Student: The target is a dynein heavy chain coiled coil stalk domain-containing protein from Bdelloidea, possibly just one domain of it.

Its sequence is: MASTTTNQTSALTSLAEIEESLRQISTSDFTALQSYSKPPLACLAIFEGVGVLLDPSKQTWEWTDDKKLMSGSKNGFLQRLFNVDKDNINNEQLERLKSILARNDCQPVELANISSLCSKLGLWLRTILEYATQRQQSN

The starting minibinder is: SAEAARTFNAIFLTLLAYMEAMDKVKALEIEKKIGKATQEQIEANKRQQEVYVKKLAELKALLQ

Predicted structure:
Amino acid sequence: MASTTTNQTSALTSLAEIEESLRQISTSDFTALQSYSKPPLACLAIFEGVGVLLDPSKQTWEWTDDKKLMSGSKNGFLQRLFNVDKDNINNEQLERLKSILARNDCQPVELANISSLCSKLGLWLRTILEYATQRQQSN
Amino acid sequence: SAEAARTFNAIFLTLLAYMEAMDKVKALEIEKKIGKATQEQIEANKRQQEVYVKKLAELKALLQ
């Protein structure tokens, strides 16, 4: 049976909460970003962070790549996110996430004023980062 | 520390509640257009958003 610390359990509880919040996002909020030809820079940054987790070998994410990622169904997009192997996130991915999330325009309240989807994705990224960091400290 | 971990968790929960209150306001605005919600319900949820903003400021101050 795998050992789990109190801090890891708290991060996993937070992850479950943001995943449920993402599942409940409306179709209109999910598709709102897809209408942009040039989205807010904060949204590009958040999707770069999502890309770091989904395909770490890809060096850059253009907005057309991000739109392709969203182009199927909401549930299909979310399944890809929730299937990320959070126990196998390397230090390079973690440092890229930290750099993205440190942006002033990527702070949670700032993102909430820009996009419901991006704000929740940003919180999901922060929770993954917290879990992965706690896991390293335990190992 | 255990105190810092509790404060970070409280910030997370407050942020999530803030985001859900924003989603609730959007849903209520749609329901108001079809007569199923009132402006008073919308304003109550906007006041709740302000509570969360103040709570976030207090929690962030504890980390400094």

How does this design sit on the target?

Tutor: The prediction cannot place it reliably, so it has no starting contacts to describe. All the structures and outcomes we discuss are computed, not measured. Each mutation is made in the binder, and each mutant is compared with the current lead, which for now is the starting design.

Student: Could you give me your best estimate of whether L15F strengthens, weakens or preserves binding to the target?

Tutor: Weakens, by this estimate. A leucine in the binder's first helix becomes a larger, aromatic phenylalanine. Neither version settles into a dependable pose, so contacts cannot explain the difference. The starting design remains the current lead.

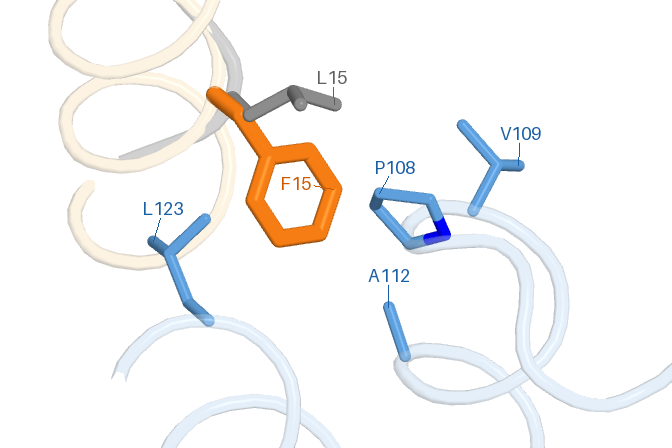
L15F near target P108, V109, A112 and L123, with the old side chain in gray, the new one in orange and target residues in blue. These views use one predicted model apiece and draw its polar contacts as dashes; only those that persist from model to model count as bonds in the text.

Student: What happens to binding in the N9Q mutant?

Tutor: It is predicted to go up. The binder now takes a defined position, with Q9, on its first helix, hydrogen bonding to target S10. Glutamine carries the same amide as asparagine on a longer side chain, and the extra reach may help it meet the serine hydroxyl. N9Q is carried forward.

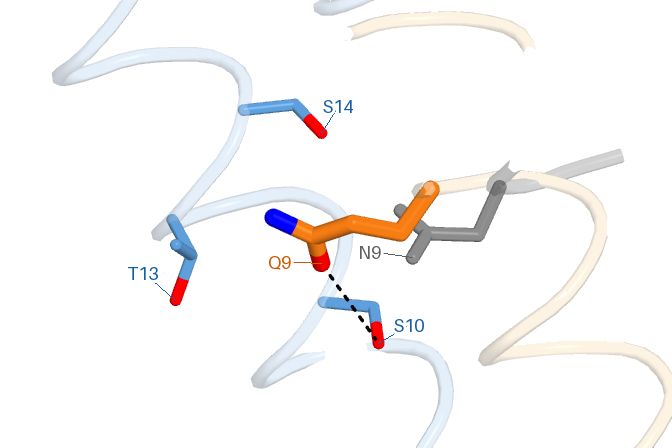
N9Q beside target S10, T13 and S14.

Student: Does the M19V mutant lose affinity for the target?

Tutor: No, predicted affinity is preserved. M19, in the binder's first helix, rests against target P108, S119 and L123. The shorter valine meets target S119 and K120, while binder L16 picks up target I18. The gains and losses may cancel, and the current lead keeps methionine.

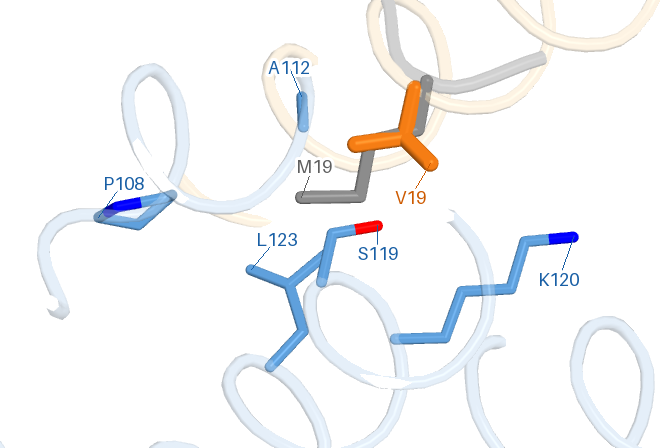
M19V among target P108, S119, K120 and L123.

Student: Rate D23Q as positive, negative, or null for affinity.

Tutor: Strongly negative, by the prediction. D23, further along the binder's first helix, hydrogen bonds to target S116 and forms a salt bridge with target K120, though it also lies near the negatively charged target D29. With glutamine, the binder can no longer be placed reliably. Losing the salt bridge probably costs more than relieving the repulsion returns. D23 stays.

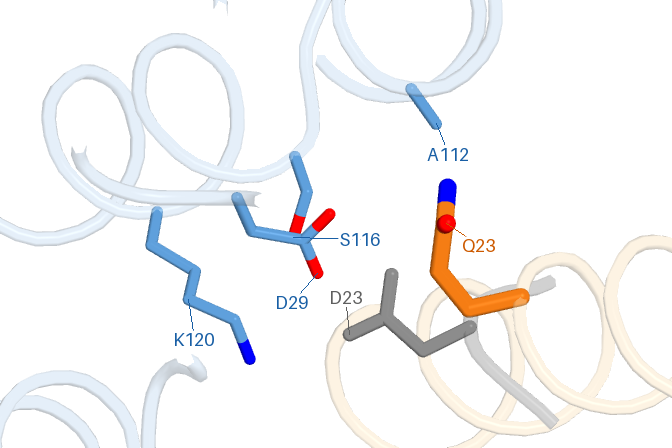
D23Q with target D29, S116 and K120.

Student: With Q9 in the binder, would L15F tighten or loosen the grip on the target?

Tutor: Loosen it greatly, as modelled. Binder L15 nestles against target P108 and L123, whereas the phenylalanine mutant has no trustworthy pose. A rigid ring may be too bulky for that space. The mutation is dropped.

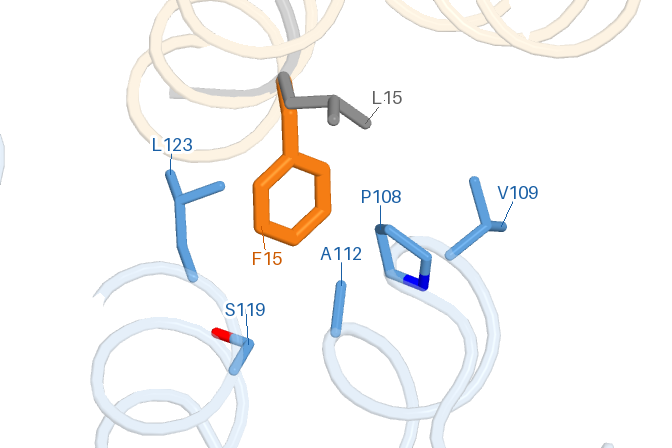
L15F in the binder carrying Q9, near target P108, A112, S119 and L123.

Student: What is your best estimate for A5T: does it strengthen, weaken or preserve binding?

Tutor: Weakens, by this estimate. A5, near the start of the binder's first helix, lies against target N7, and with threonine the placement becomes uncertain. Threonine is larger and less suited to a helix than alanine, and either property could be responsible. Alanine stays.

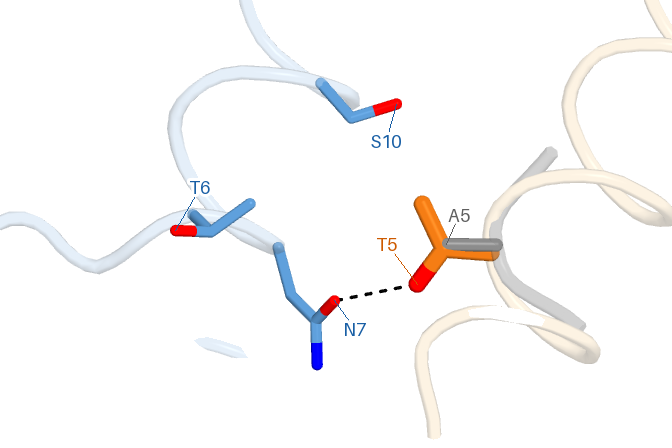
A5T next to target T6, N7 and S10.

Student: What happens to binding with L56I?

Tutor: It is expected to go down. This position is on the binder's second helix, and both leucine and isoleucine only graze target V109, so the contacts do not account for the loss. The current lead keeps L56.

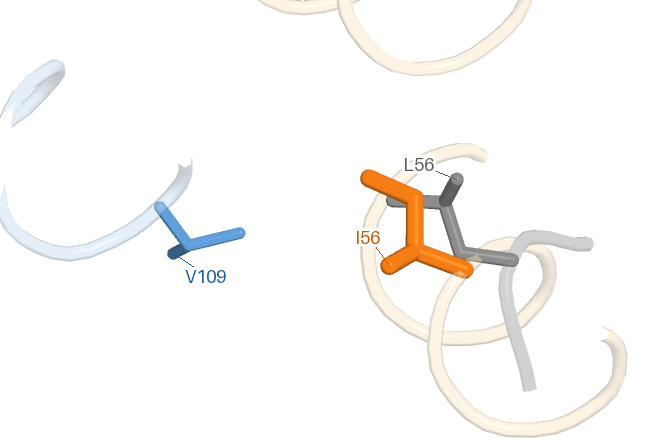
L56I with target V109.

Student: Does the L15E mutant lose affinity for the target?

Tutor: No, it is predicted to gain affinity. Glutamate lies against target P108 and L123, just as leucine does. Its methylene groups may preserve that packing while the charged tip reaches water, but no new hydrogen bond or salt bridge appears, so the reason for the gain is unclear. The current lead becomes N9Q/L15E.

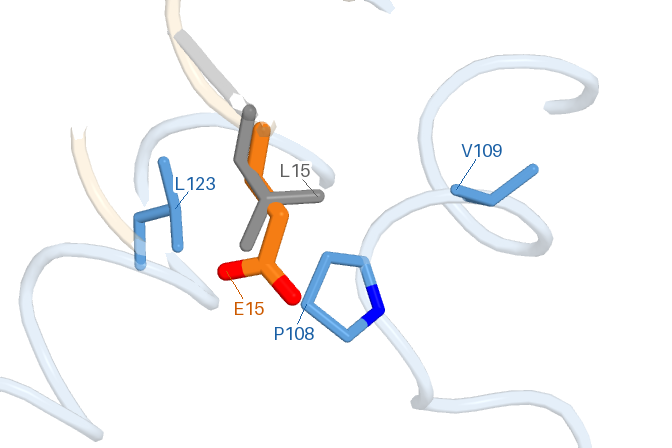
L15E beside target P108, V109 and L123.

Student: On that background, rate M19V as positive, negative, or null for affinity.

Tutor: Positive, as computed. Here methionine contacts target P108, S119, K120 and L123, and valine retains only S119 and K120. Binder M22 also lets go of target N113. In return, binder F8 gains target R126 and E130, and binder F12 gains target T127, so the smaller side chain may let the helix settle differently.

The same mutation is neutral when the binder has L15, which shows how its value depends on a neighbor one helical turn away. The current lead is now N9Q/L15E/M19V.

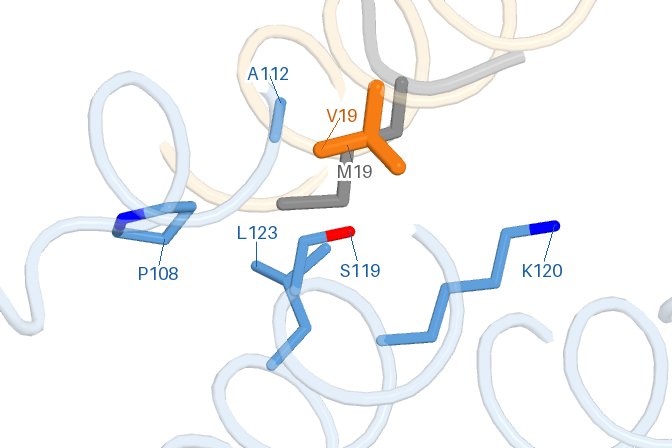
M19V in the binder carrying E15, among target P108, S119, K120 and L123.

Student: Would V19Y tighten or loosen the grip on the target?

Tutor: Loosen it sharply, in the prediction. Tyrosine keeps valine's contacts with target S119 and K120, adds target P108, A112 and L123, and hydrogen bonds to the backbone of that proline. Binder K26 even gains a salt bridge to target D29. However, binder F8 loses target R126 and binder F12 loses target T127, both contacts that come with valine. The large ring may shift the helix, so more local contact need not mean a better interface. V19 stays.

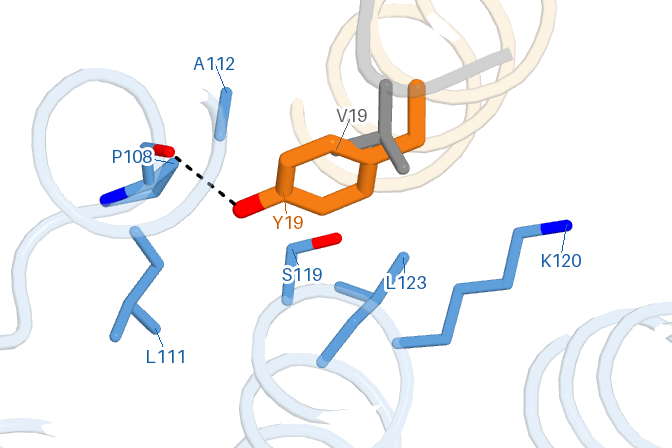
V19Y surrounded by target P108, A112, S119, K120 and L123.

Student: Could you estimate whether Y18W strengthens, weakens or preserves binding?

Tutor: Weakens, by this estimate. Either ring, projecting from the binder's first helix, covers target V109 and A112. With tryptophan, though, binder M22 loses its contact with target A112, perhaps because the wider ring crowds it out. Tyrosine is retained.

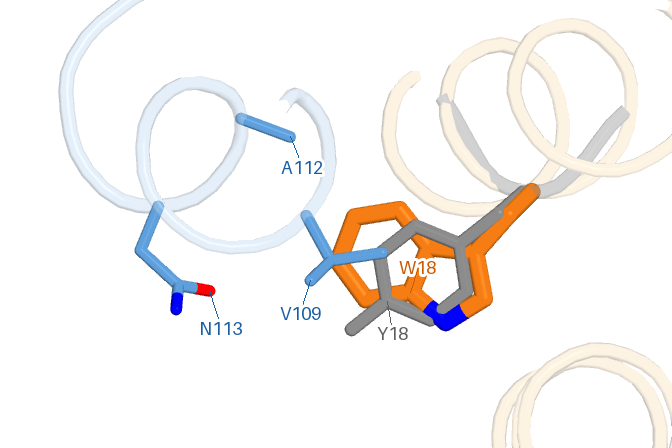
Y18W by target V109, A112 and N113.

Student: What happens to binding in the F12L mutant?

Tutor: It goes down, according to the prediction. F12, in the binder's first helix, spans two stretches of the target, touching S14, E17 and I18 in one and L123 and T127 in the other. Leucine keeps only target T127. Binder L13 gains target S14 and E17, and binder L16 gains target I18, but binder F8 loses target R126 and binder Q9 loses its hydrogen bond. Leucine seems unable to cover the ring's surface, and F12 stays.

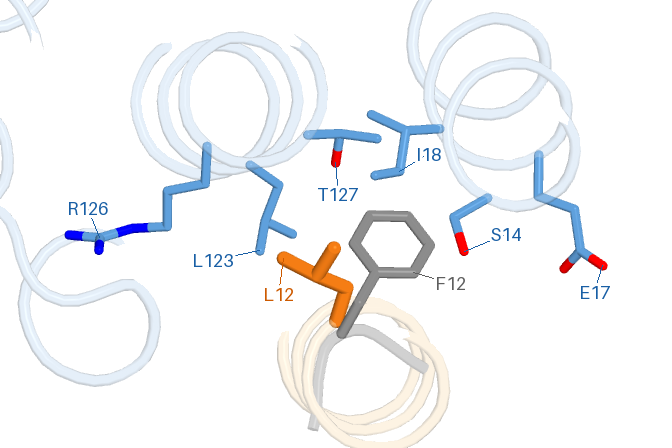
F12L with target S14, E17, I18, L123 and T127.

Student: Does the F8S mutant lose affinity for the target?

Tutor: No, computed affinity is about the same. F8, a turn earlier on the same binder helix, leans on target R126 and E130, while serine just brushes E130. Binder Q9 still touches target S10, but without the hydrogen bond. Apparently neither that bond nor this ring is essential here. With no clear gain, the current lead is unchanged.

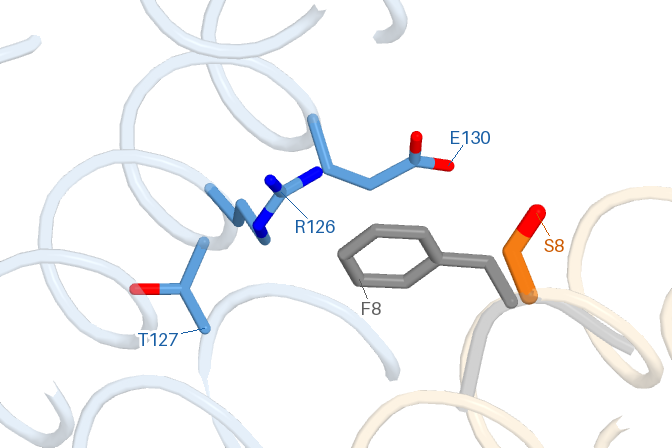
F8S near target R126, T127 and E130.

Student: Rate F12T as positive, negative, or null for affinity.

Tutor: Null, by the prediction. Threonine gives up the ring's broad packing but hydrogen bonds to target R126. Binder L13 comes against target S14 and E17, and binder Q9 trades its hydrogen bond to target S10 for simple contact. The new polar interaction, which leucine's side chain cannot make, may offset the lost ring. The current lead keeps F12.

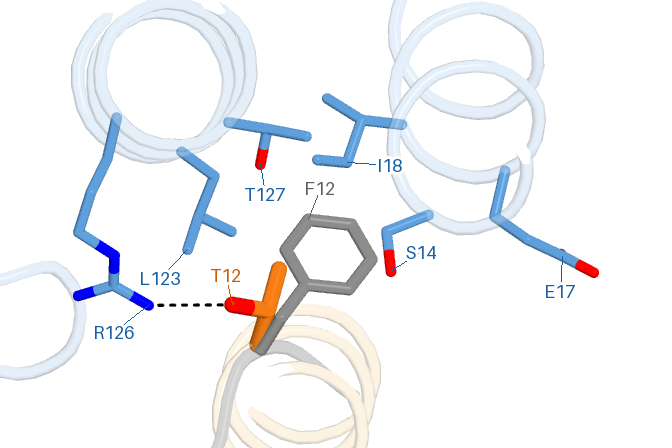
F12T with target S14, E17, L123 and R126.

Student: Would F12V tighten or loosen the grip on the target?

Tutor: Loosen it, as modelled. Valine only skims target I18, L123 and T127, where phenylalanine packs properly. Binder Q9 gains packing with target S10 and a hydrogen bond to target S14, which binder L13 also touches, but that seems insufficient. Valine is close to threonine in shape, so the comparison suggests that threonine's hydroxyl matters. F12V is set aside.

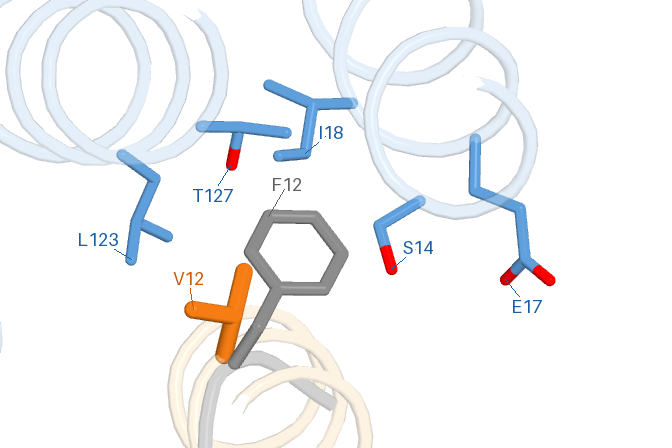
F12V among target S14, I18, L123 and T127.

Student: By your best estimate, does F12R strengthen, weaken or preserve binding?

Tutor: Preserves it, by this estimate. Arginine leaves the ring's partners to lie along target R126 and E130, forming a salt bridge with E130. The backbone of binder A2 hydrogen bonds to target N7, binder L13 meets target S14, and binder D23 is no longer close to target D29. Against that, binder F8 loses target R126, and binder Q9 touches target S10 without hydrogen bonding. As with threonine, a polar interaction may compensate for lost packing. The current lead stands.

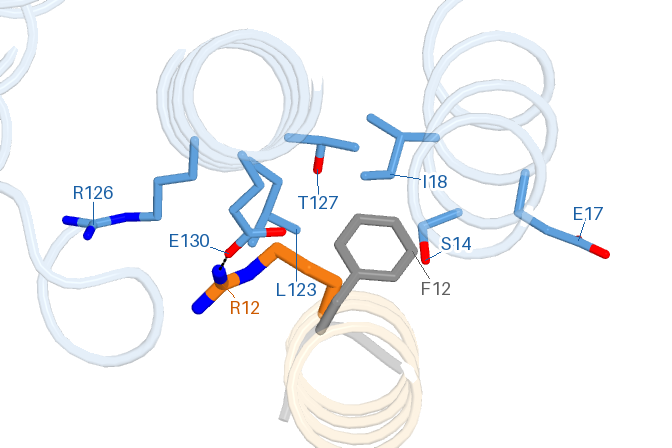
F12R with target S14, L123, R126, T127 and E130.

Student: What happens to binding in the E3I mutant?

Tutor: It is expected to stay put. At this position near the beginning of the binder's first helix, neither glutamate nor isoleucine makes a lasting contact with the target, which probably explains why such a change in chemistry matters so little. It is not carried forward.

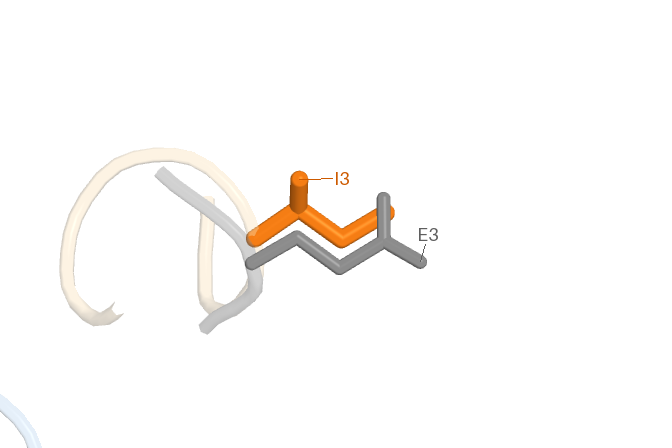
E3I on the binder, with no target residue close enough to be drawn.

Student: Which design is best overall?

Tutor: N9Q/L15E/M19V. It ranks far above the starting design and has a confidently predicted interface, with its first helix lying along a largely helical face of the target.

Its sequence is: SAEAARTFQAIFLTELAYVEAMDKVKALEIEKKIGKATQEQIEANKRQQEVYVKKLAELKALLQ

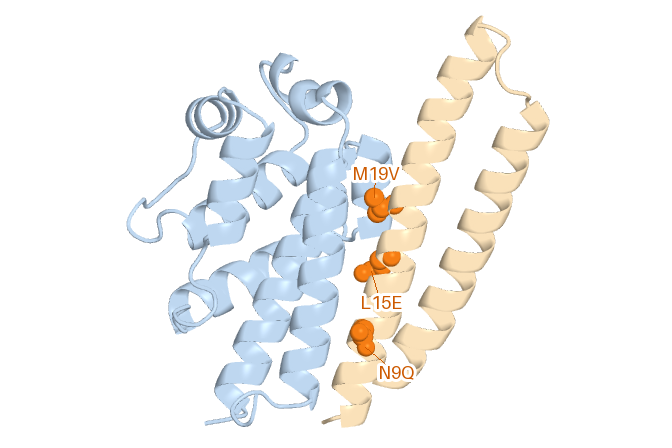
The whole final complex, with the target in pale blue, the binder in pale orange and the side chains of N9Q/L15E/M19V as orange spheres.

Student: So what does this target want from a binder?

Tutor: The predictions favor a helix with a packed center and polar contacts on either side. In the center, binder F12 bridges target I18 and L123, L16 adds to the packing at target L123, and binder Y18 and M22 cover target A112. On one side, the binder does better with a small alanine at 5 and glutamine at 9. On the other, aspartate at 23 is strongly favored over glutamine, pairing with target S116 and K120. Binder E20 and K26 add hydrogen bonds to target S21 and the backbone of target A112, respectively, though no mutant tests them.

The predictions also favor glutamate at binder position 15 and, alongside it, a compact valine at 19. They disfavor phenylalanine at 15, tyrosine at 19 and tryptophan at 18, probably for their bulk, as well as threonine at 5 and isoleucine at 56. At 12, leucine and valine fall short, whereas threonine and arginine, which find polar partners, roughly match phenylalanine. Positions 3 and 8 look more forgiving, on the evidence of one mutation each.